# A nanobody against the helix and strand of lumazine synthase

A tryptophan marks one end of this site on bacterial 6,7-dimethyl-8-ribityllumazine synthase, an enzyme of riboflavin biosynthesis. It sits on a strand that runs beside a helix, and the binder, a nanobody, spans both. Nothing here has been made or tested: structures and binding effects alike are predictions.

Target: MNCKEYNGNLNAKGLKFGLVISRHNDLFTRQLLSGALDCLSRHGAGEADIAIVWVPGAFEQPLAIQKLAKSGKYNALIALGAVIQGATPHASLINAQVTRALTQISLDSGIPVVDGIVAAENLDQAIERCGSKAGNRGWSAAQSAIEMAALMKQLD

Starting nanobody: QVQLVESGGGLVQTGGSLRLSCAASGRTDSIEKMGWFRQAPGKEREFVSSILFLGDVTFYANSVKGRFTISRDNAKNTVYLQMNSLKAEDTAVYYCAAAVSLEFHLGDAEPYNYWGQGTQVTVSS

Predicted complex (target, then binder):
Amino acid sequence: MNCKEYNGNLNAKGLKFGLVISRHNDLFTRQLLSGALDCLSRHGAGEADIAIVWVPGAFEQPLAIQKLAKSGKYNALIALGAVIQGATPHASLINAQVTRALTQISLDSGIPVVDGIVAAENLDQAIERCGSKAGNRGWSAAQSAIEMAALMKQLD
Amino acid sequence: QVQLVESGGGLVQTGGSLRLSCAASGRTDSIEKMGWFRQAPGKEREFVSSILFLGDVTFYANSVKGRFTISRDNAKNTVYLQMNSLKAEDTAVYYCAAAVSLEFHLGDAEPYNYWGQGTQVTVSS
């Protein structure tokens, strides 16, 4: 088989990343940030290649992401947040609306936007998803951002 | 309100090693990251390495990656720069810096709030 394959490698050198971090549940979102930054650094991103933007909560992430996407300065954007469900389905509704907005921003701008917002049913689930490198959603979101940024450059 | 004191500089031959230390004092509980910068004669100050206190995440300039290692001792509010395989182009005054926020900005401007007085590293052939 001699078909052409396009694969984004995990090399972040030369790529620019914007991270939009929610202050809501910041005990967890700081852990997500740590994981994302560690992933980016270990794959070759420098401190000067990364921008960090703090917002009050998940609802504010799409507008901030959109502004960064429109700037033309970034190869990929990452939303990091933690929404912990109470007794009602509010967390699910918030996450659905935010995810829809992030997808639309990515399609409209042509910039990869990775949803690293943890939606947890309870505190224990939030701890599991914001934990060590292997289980840290911030790490996996950054890894996806690297791969997508590299892939988009190949498809240009 | 934060004071930084570098030590460990000196004269070393090409291929040698040095270990720089930076002790932070004062209101150290507010520090979020520390880093090393260097300035050679006639050149602008350049980034060398940084370590975030959040998860001990490290960053390195391409020119030192693989040769230099930044680390810290949480109990002593001290960061270290282990410099191995030193080259003539590493000759510079090395400055320790500390920031009280995790503010990352695209580009060359770094938001470090506090700076040390510097320590001279000279690499001779």

Numbering is sequential along each chain, with no antibody scheme. The binder's CDR2 lies along the target helix, from R30 to S41, while CDR3 meets the target strand at I50 to I52 and the loop carrying E47 and A48. Each design edits the reference, the best nanobody so far.

## CDR3 at the tryptophan end

The first design, S101→E/L102→I in CDR3, is predicted to improve binding and becomes the reference. Binder L102 only grazed target R30, L33, I52 and W54, whereas isoleucine settles against target L33. Position 101 has no steady partner before or after. The branched side chain may fit this hydrophobic spot better, though the edits are not separated.

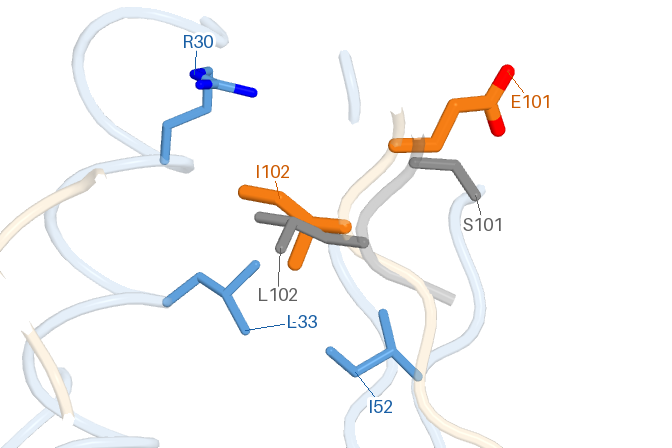
L102→I and S101→E near target R30, L33 and I52, with old side chains gray, new ones orange and target residues blue. Throughout, dashed lines are the polar contacts of just the one model drawn; the description keeps to bonds found in a majority of the models.

With L54→S in CDR2 and I102→A/L106→I/G107→F in CDR3, predicted binding is sharply reduced, and the nanobody cannot be placed reliably. In the reference, binder L54 covers target R30 and S34, I102 touches target L33, and L106 and G107 engage the target around A48 to A51. Trimming hydrophobic side chains while replacing a flexible glycine probably costs too much.

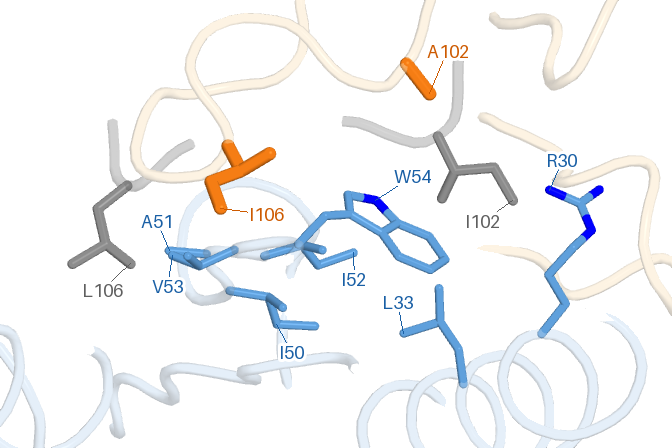
L106→I and I102→A overlaid on the reference pose, with target R30, L33 and I50 to W54.

## The strand edge

V57→I in CDR2, with F104→G/H105→I in CDR3, is predicted to improve binding, and all are carried forward. Binder I57 adds target S34 to the valine's contacts with L37 and D38. Glycine gives up the phenylalanine's packing but keeps its backbone hydrogen bond to target I52, and I105 rests on target A48 and A51, where histidine made little contact. Binder E101 gains a salt bridge to target R23, while binder K33 and S50 release target E47. My reading is that removing the ring lets CDR3 reseat along the strand.

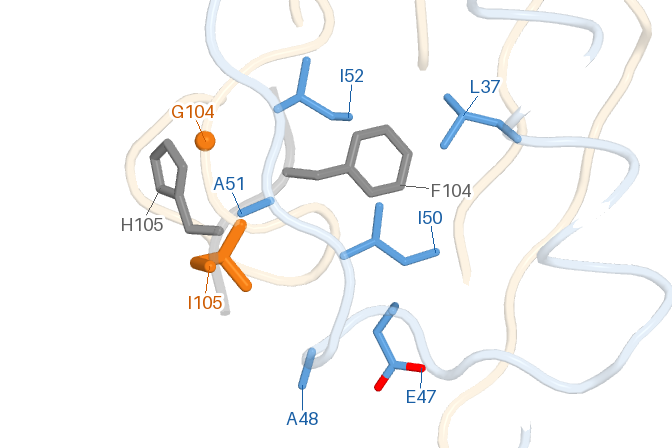
F104→G and H105→I beside target L37, E47, A48 and I50 to I52.

F59→N/I105→M is predicted to impair binding severely, leaving no dependable model of the complex. The CDR2 ring of F59 lay across target S41, E47 and I50, a surface that a small amide is unlikely to cover. Methionine may also fit the target's alanines less neatly than I105 does.

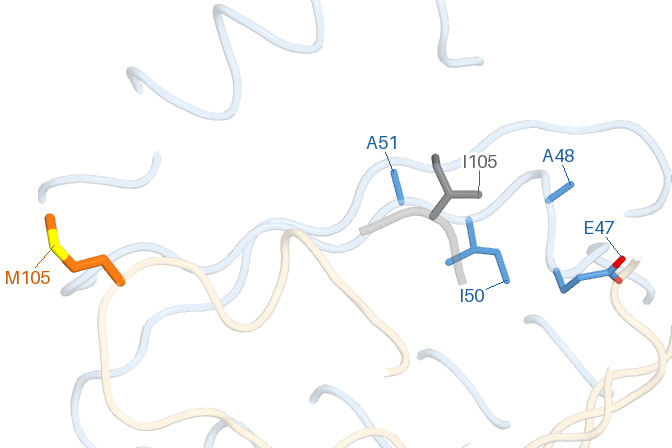
I105→M superimposed on the reference pose, with target E47, A48, I50 and A51.

For I102→L/G104→D/L106→F/G107→R, all in CDR3, predicted binding is greatly reduced and the placement uncertain. In the reference, these positions make backbone hydrogen bonds to target W54, I52, I50 and E47. Such pairing requires the chains to lie close, so charged side chains in place of both glycines could well disrupt it.

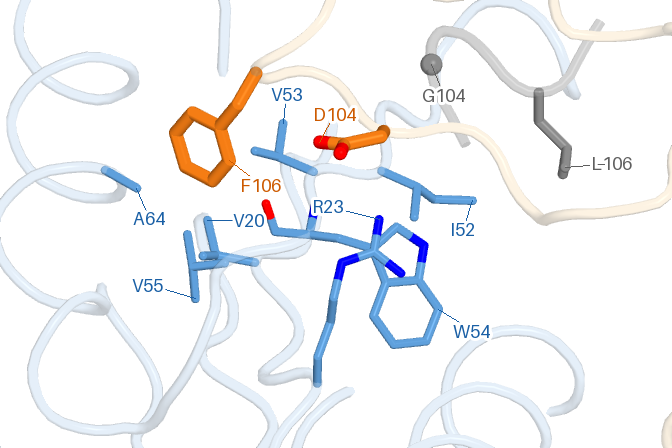
L106→F and G104→D laid onto the reference pose, with target V20, R23, I52 to V55 and A64.

## The helix face and its surroundings

L52→F/G55→L/I57→N in CDR2, together with L106→V, is predicted to impair binding heavily. Binder F52 and V106 keep their predecessors' contacts, and L55 presses against target S34. N57 hydrogen-bonds to that serine but leaves target L37 and D38. Meanwhile binder L54 loses target S34, and binder T58 loses its bond to target S41. The new polar contacts apparently do not pay for disturbing CDR2's seat on the helix.

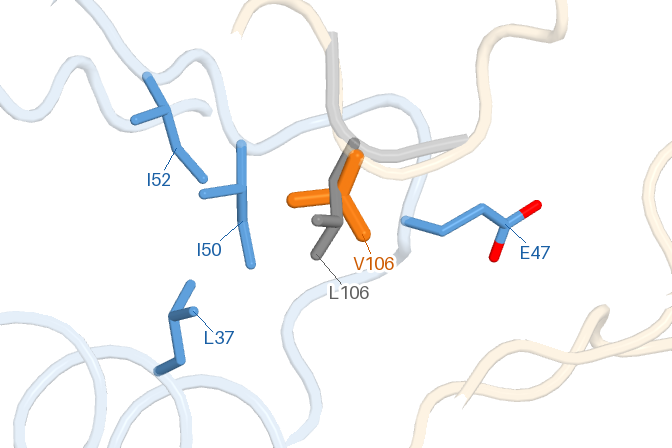
L106→V beside target L37, E47, I50 and I52.

K33→L/L52→V/E103→R/N113→D, spread over all three CDRs, is predicted to improve binding and gives the new reference. The edited residues' own contacts do not explain it. Binder positions 33 and 113 have no steady partner, V52 draws back from target L37, and R103, like the glutamate, only skims target I52 and W54. The gain may be indirect: binder E101 now also pairs with target R30, and I102 reaches target L37.

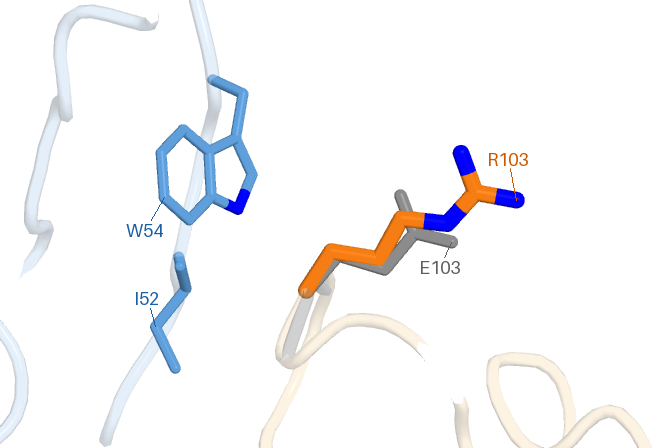
E103→R near target I52 and W54.

Predicted binding is much reduced with F59→W/I102→L/G104→Y/L106→V. Binder W59 extends onto target A45 and G46, and Y104 lies against target I52 and V53. However, L102 loses target L37 and I52, V106 loses its hold on the strand, and binder E101 parts from target R30. The larger rings seem not to compensate for a loosened CDR3.

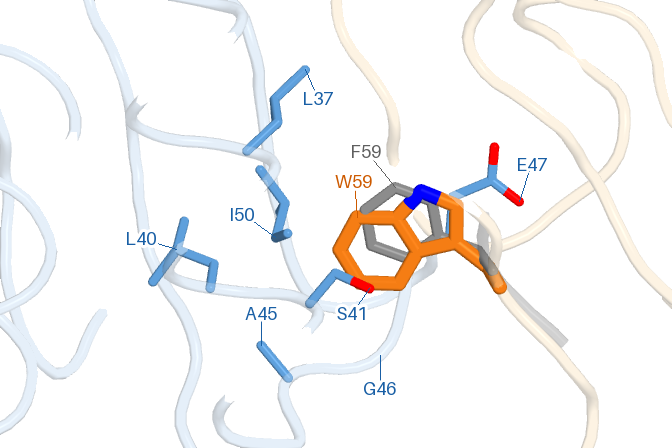
F59→W with target L37, L40, S41, A45 to E47 and I50.

## Between helix and strand

L54→H/L106→Y/G107→N is predicted to impair binding badly, and no convincing complex emerges. Binder L54 sat against target Q31 and S34, L106 against target E47, I50 and I52, and G107 bonded to the backbone of target E47. Polar rings may suit these leucine sites poorly, and asparagine would restrict the backbone at 107.

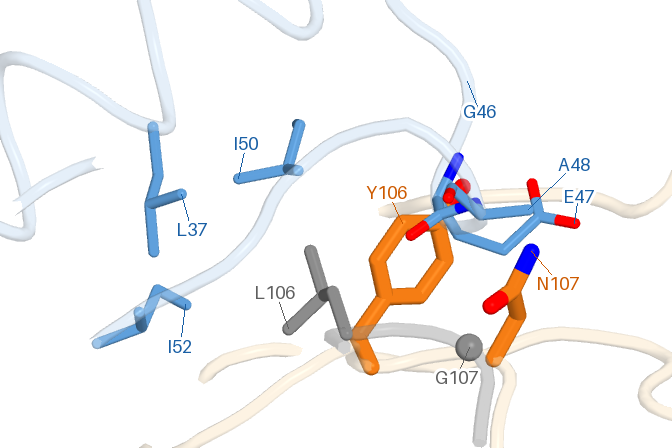
L106→Y and G107→N overlaid on the reference pose, with target L37, G46 to A48, I50 and I52.

V52→L/I102→V/G104→Y/I105→V leaves predicted binding greatly reduced, with the binding position unresolved. Binder L52 was present in earlier references, so suspicion falls on CDR3. The valines shorten the side chains that reached target L33, L37 and I52 from 102, and target A48 and A51 from 105, while tyrosine adds bulk beside the strand.

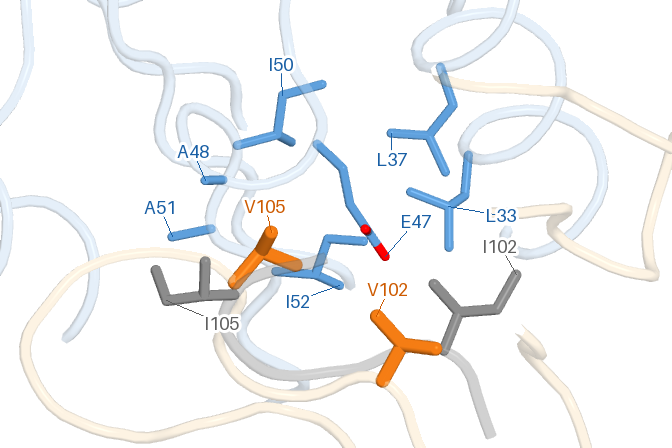
I105→V and I102→V with target L33, L37, E47, A48 and I50 to I52.

With F59→N/I102→M/L106→H, predicted binding is again drastically reduced, and the model finds no reliable fit. The original side chains together cover target L33, L37, I50 and I52. Making two of them polar and the third more flexible plausibly leaves that hydrophobic surface poorly matched.

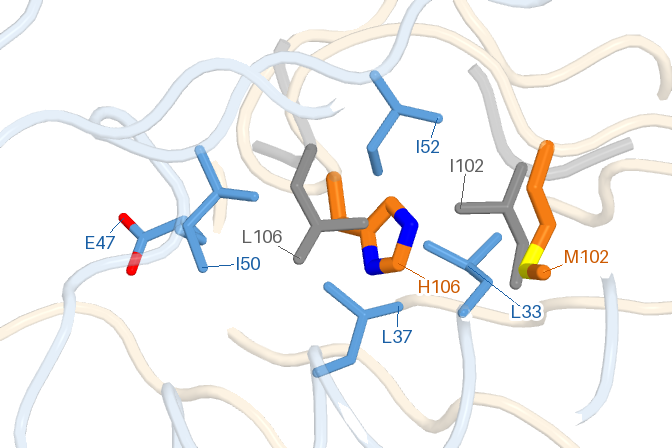
I102→M and L106→H superimposed on the reference pose, with target L33, L37, E47, I50 and I52.

## The arginines and the adjoining strand

E101→G/Y112→F in CDR3 is predicted to impair binding severely, and the nanobody's position becomes uncertain. Binder E101 bridged target R23 and R30 and leaned on target W54, none of which a glycine's missing side chain can do. Y112 had no steady target contact, so the glutamate is the likelier cause, although the tyrosine's hydroxyl could support the loop.

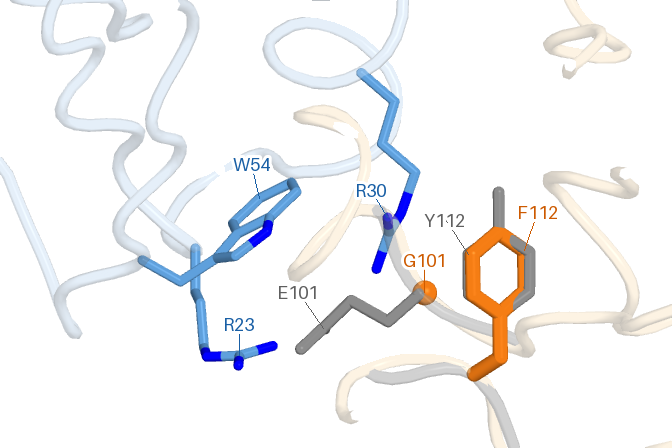
E101→G and Y112→F laid onto the reference pose, with target R23, R30 and W54.

L33→R/D56→G/I57→T/E101→L, which touches every CDR, is predicted to impair binding, though less severely. Binder positions 33 and 56 remain without steady contacts. T57 hydrogen-bonds to target D38 but gives up S34 and L37. L101 forfeits the salt bridges yet stays against target W54, which may soften the loss.

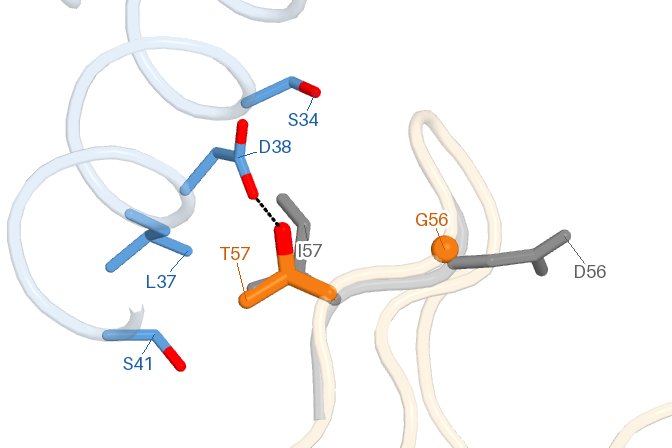
I57→T and D56→G near target S34, L37, D38 and S41.

For I57→V/E101→S/G104→F, which restores starting residues, predicted binding is strongly reduced. Binder V57 no longer reaches target S34, and S101 has no steady partner. F104 regains target L37, E47, I50 and I52, but binder I102 loses target L37 and I105 loses both alanines. The ring appears to compete with the packing of its neighbors.

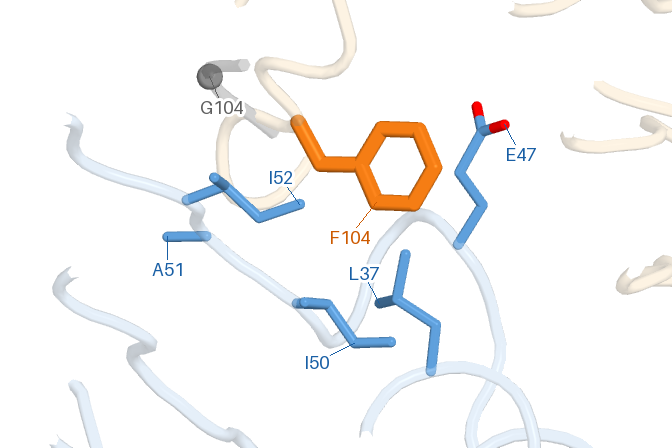
G104→F beside target L37, E47 and I50 to I52.

L54→I/G104→I/I105→L/L106→Y is predicted to impair binding by a wide margin. Binder I54 keeps the leucine's helix contacts and adds target R30, but CDR3 rearranges. I104 loses the backbone bond to target I52, L105 moves to target E47 and I52, and Y106 swings toward target K16, D49 and Y74. The loop has probably slipped out of register with the strand.

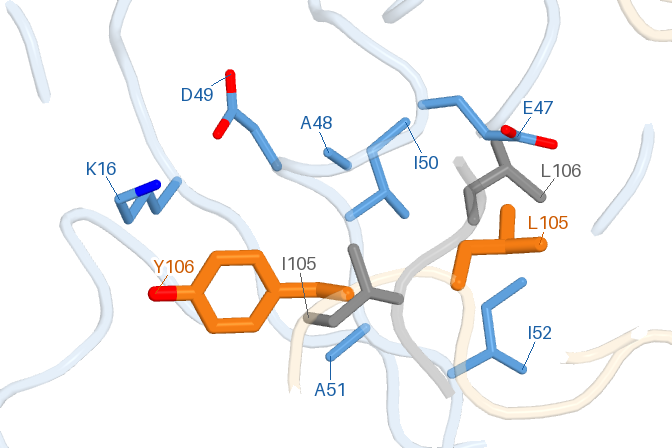
L106→Y and I105→L, with the old binder laid onto the new pose, beside target K16 and E47 to I52.

## The interface as a whole

The best design is the reference produced by K33→L/L52→V/E103→R/N113→D, which also carries V57→I/S101→E/L102→I/F104→G/H105→I. Its modelled interface is confident, and predicted binding is greatly improved over the start.

Final nanobody: QVQLVESGGGLVQTGGSLRLSCAASGRTDSIELMGWFRQAPGKEREFVSSIVFLGDITFYANSVKGRFTISRDNAKNTVYLQMNSLKAEDTAVYYCAAAVEIRGILGDAEPYDYWGQGTQVTVSS

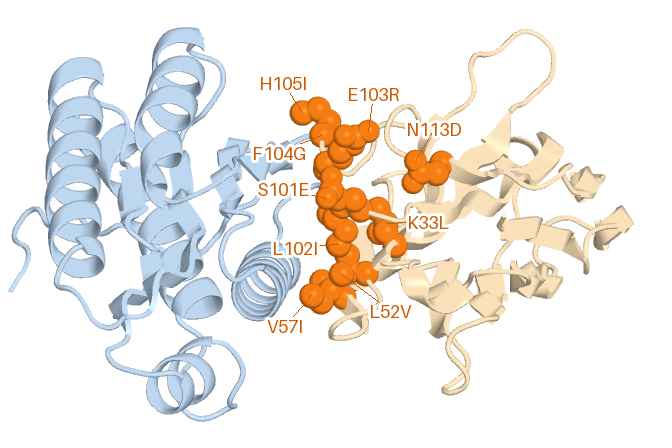
The final complex, with the target pale blue, the binder pale orange and side chains that differ from the start as orange spheres.

Every design combines edits, so preferences at single positions are inferences. The predictions favor a CDR3 that pairs backbone to backbone with target E47, I50, I52 and W54, with glycines at binder 104 and 107. Its aliphatic side chains carry the packing: I102 against target L33, L37 and I52, I105 over the target's alanines, and L106 against target E47, I50 and I52.

At the tryptophan end, they favor acidic residues, with binder E101 facing target R23 and R30 and binder E32 also meeting R30. Along the helix, they favor hydrophobic cover from binder L54, I57 and F59, with the backbone hydrogen bond between binder T58 and target S41 intact.

The changes to avoid, on these predictions, are bulk at binder 104, loss of the acid at 101, polar residues at 54, 57 or 59, and reshaping I102, I105 or L106, even conservatively.